The surface this binder covers is mostly helical, with some loop residues, and it mixes greasy, aromatic and charged side chains. It belongs to an antibiotic biosynthesis monooxygenase from Mucilaginibacter; the sequence shown may be one domain of it. The binder is a nanobody (VHH), a single antibody domain whose framework carries three variable loops, CDR1 to CDR3. Every reported effect rests on how a structure prediction model scores the interface, so structures and outcomes alike are computed, not measured.

Target sequence: MSISVVASLECRRDAGNVLSAELRKLVIASQKEDGCINCQVYQSQDQPSHFFIEEEWADDAMLKKHRQTRHYKYFTHILPALLNHPADVKVHKRLN

Starting nanobody: QVQLVESGGGLVQPGGSLRLSCAASRSISSFSIVGWYRQAPGKERESVASHLRGGPPKYADSVKGRFTISRDNAKNTVYLQMNSLKPEDTAVYYCTTVNLRRGEGSWGQGTQVTVSS

Co-folded model of the target and the binder:
Amino acid sequence: MSISVVASLECRRDAGNVLSAELRKLVIASQKEDGCINCQVYQSQDQPSHFFIEEEWADDAMLKKHRQTRHYKYFTHILPALLNHPADVKVHKRLN
Amino acid sequence: QVQLVESGGGLVQPGGSLRLSCAASRSISSFSIVGWYRQAPGKERESVASHLRGGPPKYADSVKGRFTISRDNAKNTVYLQMNSLKPEDTAVYYCTTVNLRRGEGSWGQGTQVTVSS
């Protein structure tokens, strides 16, 4: 059963370019992982400081492996310097 | 590989002050982000203070107005000035540095801060 992860990020005023660049790196690395069904990142057009990550992983084991990768740990390490608030991360089971 | 060594922790009464130091094995002028995290017993490690070069420092809401992050490039040292300490500030404090250009982040081993009445 696949696992969906949705993350909402509110970027600091001065960090948008940095966050955008780091999100692109995260996506590229994540898409190369076994078990990555989908990984997409978005920036709100109306609220440019707001970013959104959508991921789908083959199962819980693959999501756990993802969270142990160097690129994931690095990304989560840098986030507090770039965001106004902690990221809102929610994990779902896909029903269809 | 950057080595980070924290110092300045200890036991202090509520309302007291401490200054934490983090000595780096390489020039800190190359780091895009410097920061301090803390981990209290039974809790997750949390960001306390961070500084993205080119912008203002950011602080956790629980420490705003009481803590100040700074760096001294000549001494390759990052500081955390901690004033008006509370028992809730008791934790192991970790220094961190990030070179965004290299995609590299480093942690120190931590220094214990205990605020006890």

Both chains are numbered sequentially. In the starting model, the binder's Ile33 (CDR1) lies against the target's Ile78 and Ala81. Framework residue Tyr37 hydrogen-bonds to the backbone of the target's His77 and, like Ser47, touches Pro80; Trp107 sits against His77. CDR2 meets Ala81 through Ser50, Ala15 through Leu52, and Arg12 through Pro56 and Lys58. CDR3 brings Thr96 to His77, and Val98 and Leu100 to Ile78. This is the first working design. Each step mutates the current one, and mutations are kept only when predicted affinity rises.

## Step 1: CDR3, positions 99 and 100

N99W and L100I are neighbors in CDR3. Asn99 only grazes the target's Tyr74, while Leu100 lies against its Ile78. What happens when a large aromatic replaces Asn99 and isoleucine replaces Leu100?

Prediction: Predicted affinity falls sharply, and the working design stays as it is. The model cannot place either new side chain with confidence, so there are no new contacts to read. Tryptophan may simply be too bulky here, but the pair does not show which mutation does the harm.

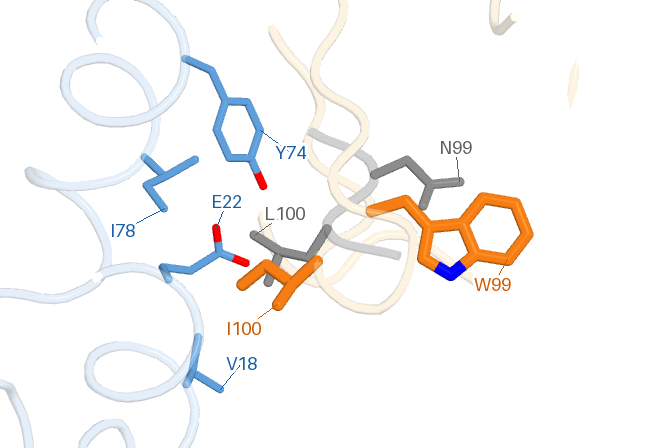
N99W and L100I near the target's Val18, Glu22, Tyr74 and Ile78, with old side chains gray, new ones orange and target residues blue. Throughout, dashed lines are the polar contacts of just the one model drawn; the discussion ignores those that don't recur across predictions.

## Step 2: CDR2, positions 56 and 58

P56Q and K58Y both fall in CDR2. Pro56 hydrogen-bonds to the target's Arg12 through its own backbone, and Lys58 lies against Arg12, Leu83 and Asn84. Does the interface notice the exchange?

Prediction: Hardly. Predicted affinity stays about level, and neither mutation is carried forward. Gln56 keeps the backbone hydrogen bond, while Tyr58 leaves its old partners for the target's Pro80. The even result may reflect a trade, with aromatic contact on proline replacing what lysine gives up.

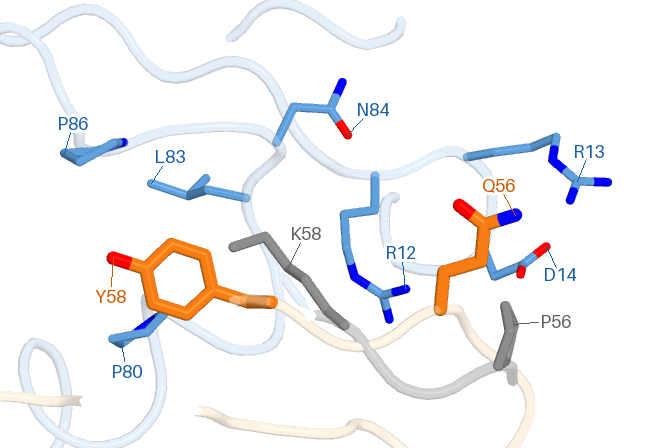
P56Q and K58Y, drawn with the target's Arg12, Arg13, Asp14, Pro80, Leu83, Asn84 and Pro86.

## Step 3: CDR3, positions 97 and 100

T97L and L100F put larger, greasier side chains into CDR3. Thr97 merely brushes the target's His77, and Leu100 rests on Ile78. Does more greasy surface help?

Prediction: Predicted affinity is lower, so the working design is unchanged. Yet Phe100 reaches Val18 and Glu22 as well as Ile78, and the binder's Lys58 gains a hydrogen bond to the backbone of the target's Leu83. Leu97 makes no lasting contact. These contacts do not explain the fall; touching more of the target is not the same as scoring better.

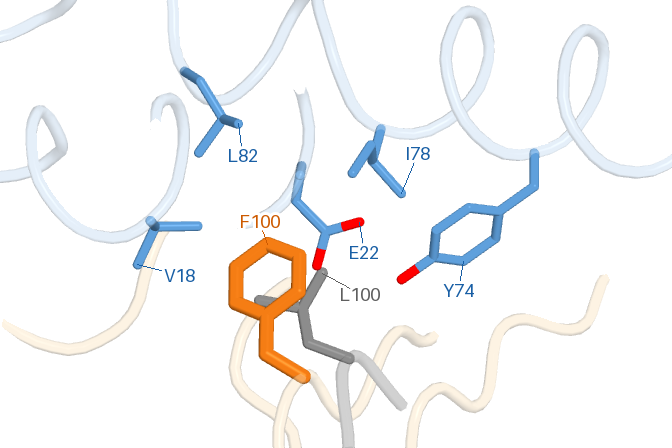
L100F beside the target's Val18, Glu22, Tyr74, Ile78 and Leu82.

## Step 4: CDR3, positions 96 and 104

T96L and E104L each swap a polar side chain for leucine. Thr96 hydrogen-bonds to the target's His77; Glu104 just grazes Tyr74. Can leucine stand in for both?

Prediction: Predicted affinity falls, and the working design stands. Neither leucine settles into a trustworthy position. A likely reason is that leucine's side chain cannot form the hydrogen bond threonine makes, although E104L may share the blame.

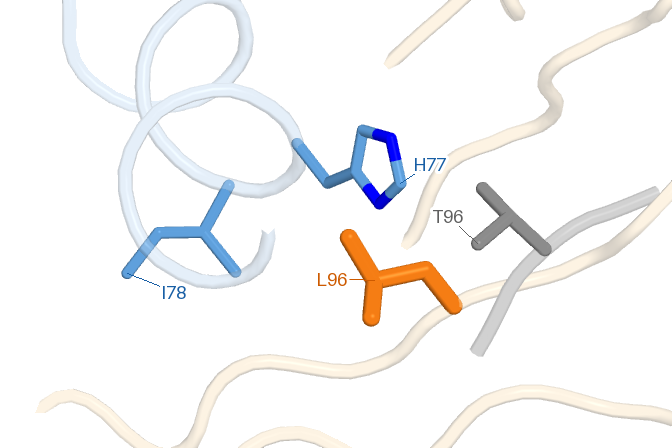
T96L near the target's His77 and Ile78.

## Step 5: positions 50 and 96

S50R, in CDR2, is joined by T96A, in CDR3. Ser50 lies against the target's Ala81, and Thr96 holds its hydrogen bond to His77. What does a long, charged side chain do at position 50 while position 96 shrinks?

Prediction: There is a large drop in predicted affinity, and neither mutation is kept. The model is unsure where both new side chains go. Arginine's size and charge may suit the spot beside Ala81 poorly, but this pair cannot separate that from the loss of threonine.

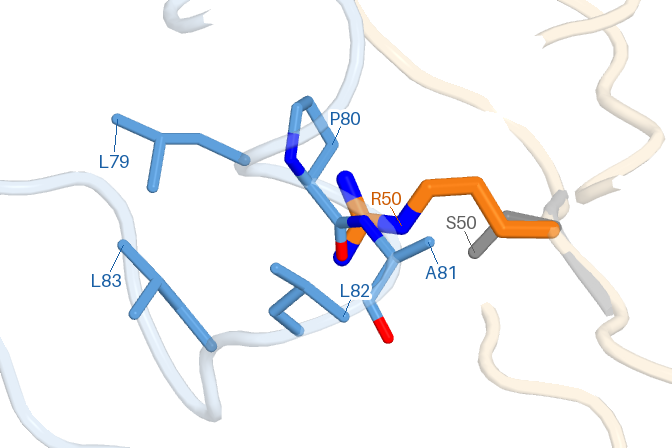
S50R laid onto the earlier design's pose, with the target's Leu79, Pro80, Ala81, Leu82 and Leu83.

## Step 6: positions 58 and 98

K58S shortens a CDR2 side chain, and V98I slightly enlarges one in CDR3. Lys58 touches the target's Arg12, Leu83 and Asn84; Val98 touches Tyr74 and Ile78. Does the gain at one position cover the loss at the other?

Prediction: No; predicted affinity is lower, and the working design remains. Ser58 keeps Arg12 but loses Leu83 and Asn84. Ile98 keeps both partners and adds His77. The short serine probably gives up useful contact, though the two mutations are not tested apart.

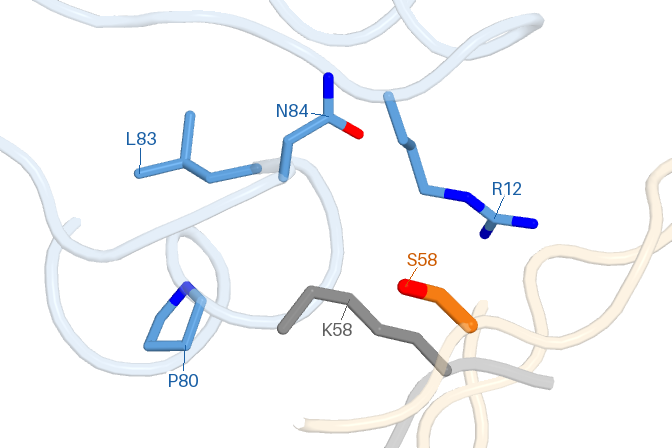
K58S with the target's Arg12, Pro80, Leu83 and Asn84.

## Step 7: CDR2, position 50

S50R now comes alone, with Thr96 left intact. Ser50 again starts against the target's Ala81. How does arginine fare by itself?

Prediction: Predicted affinity again falls a long way, and serine stays. Arginine still has no reliable position. This mutation is therefore enough to cause a large drop without T96A, and the likely reason is that a long, charged side chain fits poorly where a small one sits.

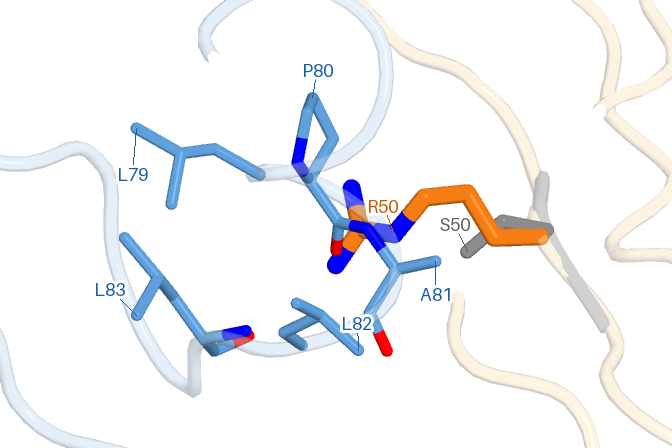
S50R alone, laid onto the earlier design's pose, with the target's Leu79, Pro80, Ala81, Leu82 and Leu83.

## Step 8: CDR3, positions 103 and 105

G103S and G105A give small side chains to two glycines late in CDR3. Gly103 grazes the target's Tyr74, and Gly105 grazes Tyr74 and His77. Do such small additions matter?

Prediction: Predicted affinity rises, and both mutations join the working design. Ser103 hydrogen-bonds to the target's Lys25 and lies against Tyr74, which Ala105 also meets. Elsewhere, the binder's Tyr37 gains a hydrogen bond to His77, and Thr96 now rests against that residue too. Glycine has no side chain to offer, so even small ones plausibly add contact; the two share the credit.

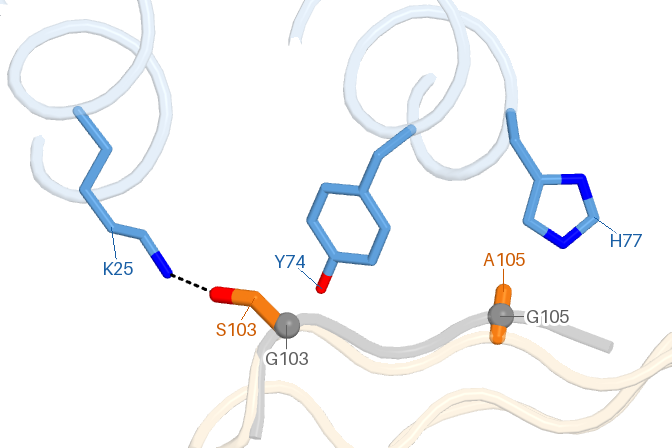
G103S and G105A around the target's Lys25, Tyr74 and His77.

## Step 9: CDR2, positions 52 and 55

L52V trims a CDR2 side chain, while G55Y adds a large aromatic one. In the working design Leu52 lies against the target's Leu82, and Gly55 skims Arg12. Does the loop accept both?

Prediction: Predicted affinity is far lower, and both mutations are dropped. Neither new side chain can be positioned with confidence. The change of size at one or both positions is a plausible cause, but nothing here tells them apart.

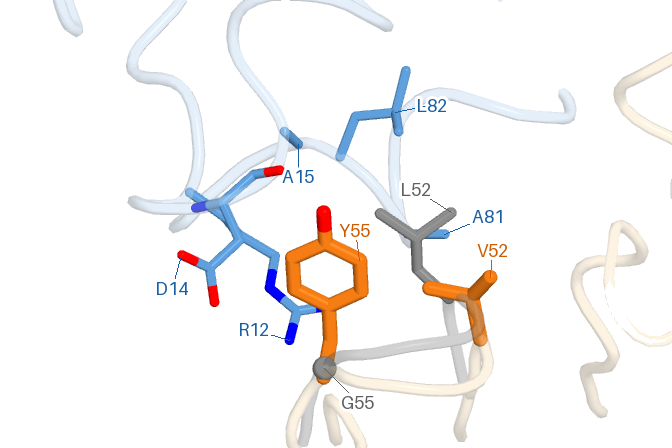
L52V and G55Y laid onto the earlier design's pose, with the target's Arg12, Asp14, Ala15, Ala81 and Leu82.

## Step 10: CDR2, position 55

G55L is a single mutation. Gly55 does little more than brush the target's Arg12. What does a mid-sized greasy side chain do here?

Prediction: Predicted affinity rises by a large margin, and Leu55 enters the working design. It lies against the target's Arg12, Asp14 and Ala15. The binder's Lys58 also rests on Arg12 and hydrogen-bonds to the backbone of Asn84. Leucine probably helps by supplying contact surface that glycine lacks, and here the credit belongs to one mutation.

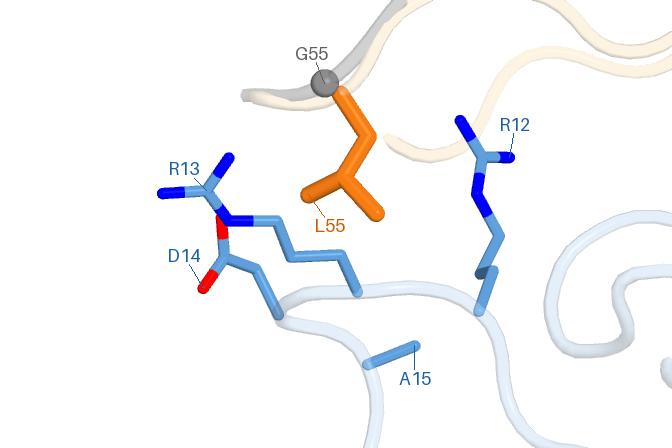
G55L beside the target's Arg12, Arg13, Asp14 and Ala15.

## Step 11: CDR2, positions 56 and 58

P56E puts an acid near the target's Arg12, and K58Y brings an aromatic. Pro56 still gives Arg12 its backbone hydrogen bond; Lys58 touches Arg12 and Asn84 and hydrogen-bonds to the backbone of Asn84. Does the acid pay off?

Prediction: Predicted affinity falls, and the working design is kept. Glu56 preserves the backbone hydrogen bond, but Tyr58 turns to Pro80, and the binder's Leu55 loses its contact with Arg12. That lost contact around Arg12 is a likely cause, with the two mutations' shares unknown.

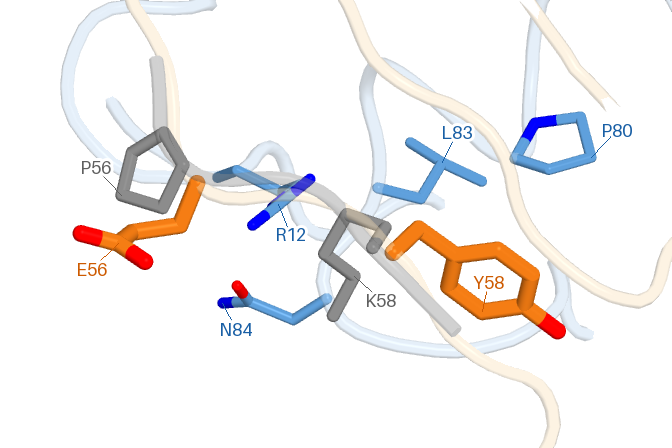
P56E and K58Y with the target's Arg12, Pro80, Leu83 and Asn84.

## Step 12: positions 58 and 104

K58W, in CDR2, is paired with E104V, in CDR3. Lys58 has the contacts with Arg12 and Asn84 just described, and Glu104 only skims the target's Tyr74. Is a larger aromatic any better at position 58?

Prediction: Predicted affinity drops steeply, and neither mutation is carried on. Trp58 lies against Pro80, Val104 still only skims Tyr74, and Leu55 again loses Arg12. Small gains appear elsewhere: Ser50 meets Pro80, Leu52 meets Val18, and Pro57 forms a backbone hydrogen bond to Arg12. Tryptophan's bulk may disturb its neighbors, but the contacts do not fully account for so large a fall.

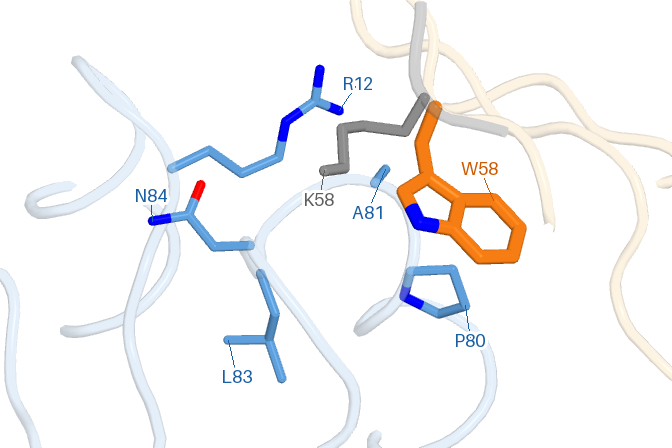
K58W near the target's Arg12, Pro80, Ala81, Leu83 and Asn84.

## Step 13: CDR2, positions 50 and 52

S50W and L52M enlarge or lengthen two CDR2 side chains. Ser50 lies against the target's Ala81 and hydrogen-bonds to its backbone; Leu52 lightly touches Ala15, Ala81 and Leu82. Does broader coverage win?

Prediction: Predicted affinity is lower, and the working design holds. Trp50 spreads over His77, Pro80 and Ala81, and Met52 reaches Val18 and Leu82. Meanwhile the binder's Ile33 and Leu100 both lose Ile78, and Tyr37 loses its hydrogen bond to the His77 side chain. The large tryptophan may gain its contacts at its neighbors' expense.

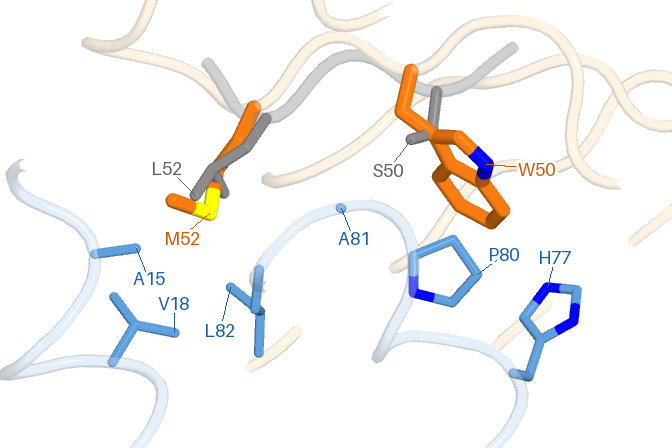
S50W and L52M with the target's Ala15, Val18, His77, Pro80, Ala81 and Leu82.

## Step 14: CDR3, position 103

S103Y acts alone. Ser103 hydrogen-bonds to the target's Lys25 and lies against Tyr74. Can an aromatic do the same job?

Prediction: About as well: predicted affinity barely moves, and serine is retained. Tyr103 lies against both Lys25 and Tyr74 but makes no hydrogen bond. Its larger contact surface may make up for that loss.

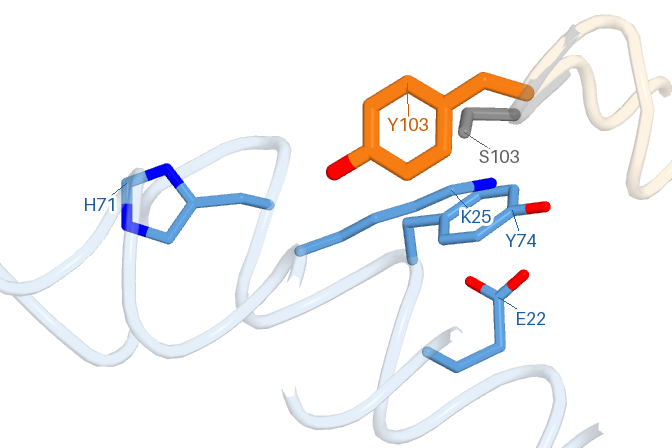
S103Y around the target's Glu22, Lys25, His71 and Tyr74.

## Step 15: positions 32 and 58

S32D introduces an acid in CDR1, and K58L a greasy side chain in CDR2. Ser32 has no lasting contact with the target; Lys58 touches Arg12 and Asn84 and hydrogen-bonds to the backbone of Asn84. Is that hydrogen bond worth keeping?

Prediction: Predicted affinity is higher without it, and both mutations are carried forward. Leu58 lies against the target's Arg12 and Ala81, while Asp32 still touches nothing steadily. Leucine's greasy, moderate-sized side chain may suit Ala81. Losing lysine's charge cannot be the whole story, since tyrosine and tryptophan lose it too. What Asp32 contributes is unknown.

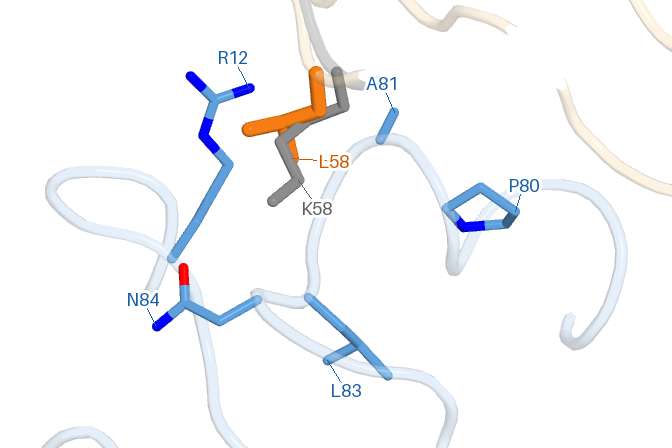
K58L with the target's Arg12, Pro80, Ala81, Leu83 and Asn84.

## Step 16: positions 52 and 103

L52I reshapes a CDR2 side chain, and S103I makes a CDR3 one greasy. Leu52 lightly touches the target's Arg12, Ala15, Ala81 and Leu82; Ser103 now lies against Tyr74 alone. Do these modest swaps matter?

Prediction: Predicted affinity falls, and neither is kept. Ile52 exchanges Ala15 for Val18 but still touches lightly, and Ile103 stays on Tyr74. The contacts hardly change, so they do not explain the result.

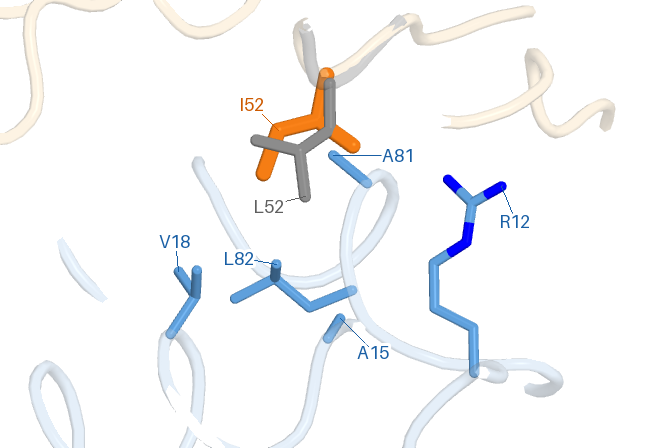
L52I beside the target's Arg12, Ala15, Val18, Ala81 and Leu82.

## The best design

The best design overall is the one formed at step 15. It carries S32D, G55L, K58L, G103S and G105A, and its predicted affinity is far higher than the starting nanobody's. Whether it binds in reality is unknown.

Final nanobody: QVQLVESGGGLVQPGGSLRLSCAASRSISSFDIVGWYRQAPGKERESVASHLRGLPPLYADSVKGRFTISRDNAKNTVYLQMNSLKPEDTAVYYCTTVNLRRSEASWGQGTQVTVSS

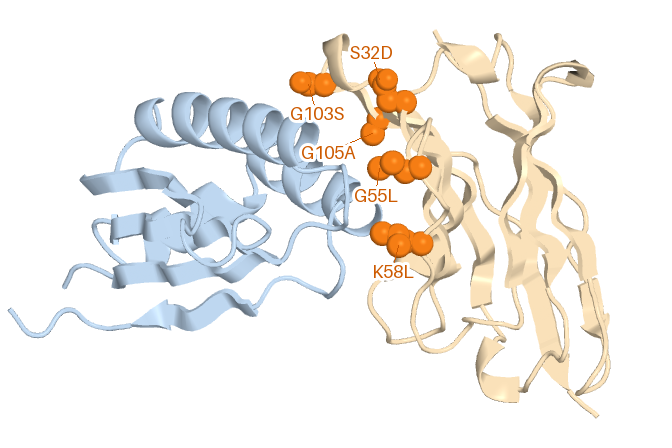
The whole final complex, with the target pale blue, the binder pale orange, and side chains that differ from the start shown as orange spheres.

## What this surface favors

Around the target's Arg12, the predictions favor moderate greasy side chains in CDR2. Leucine at position 55 is the clearest case, because it was tested alone. Leucine at 58 also looks good, though it arrived with S32D; serine, tyrosine and tryptophan there never raised predicted affinity, always in pairs. Position 56 contributes through its backbone, and that hydrogen bond survives both glutamine and glutamate.

Beside Ala81, position 50 should stay small: arginine alone is predicted to be very costly, and tryptophan fell with a partner. Leucine looks best at 52, since valine, isoleucine and methionine all came with losses, again in pairs.

In CDR3, Thr96 offers His77 a hydrogen bond worth keeping, while Val98 and Leu100 cover Ile78; their tested replacements lost, but never alone. Near Tyr74, small side chains at 103 and 105 beat glycine as a pair, and 103 also tolerates tyrosine. Ile33, Tyr37, Ser47 and Trp107 complete the contact surface and were never mutated, so keeping them is the cautious choice.

Above all, avoid bulk that pulls neighboring residues off Arg12, His77 or Ile78, and do not take extra contacts alone as a sign of stronger predicted binding.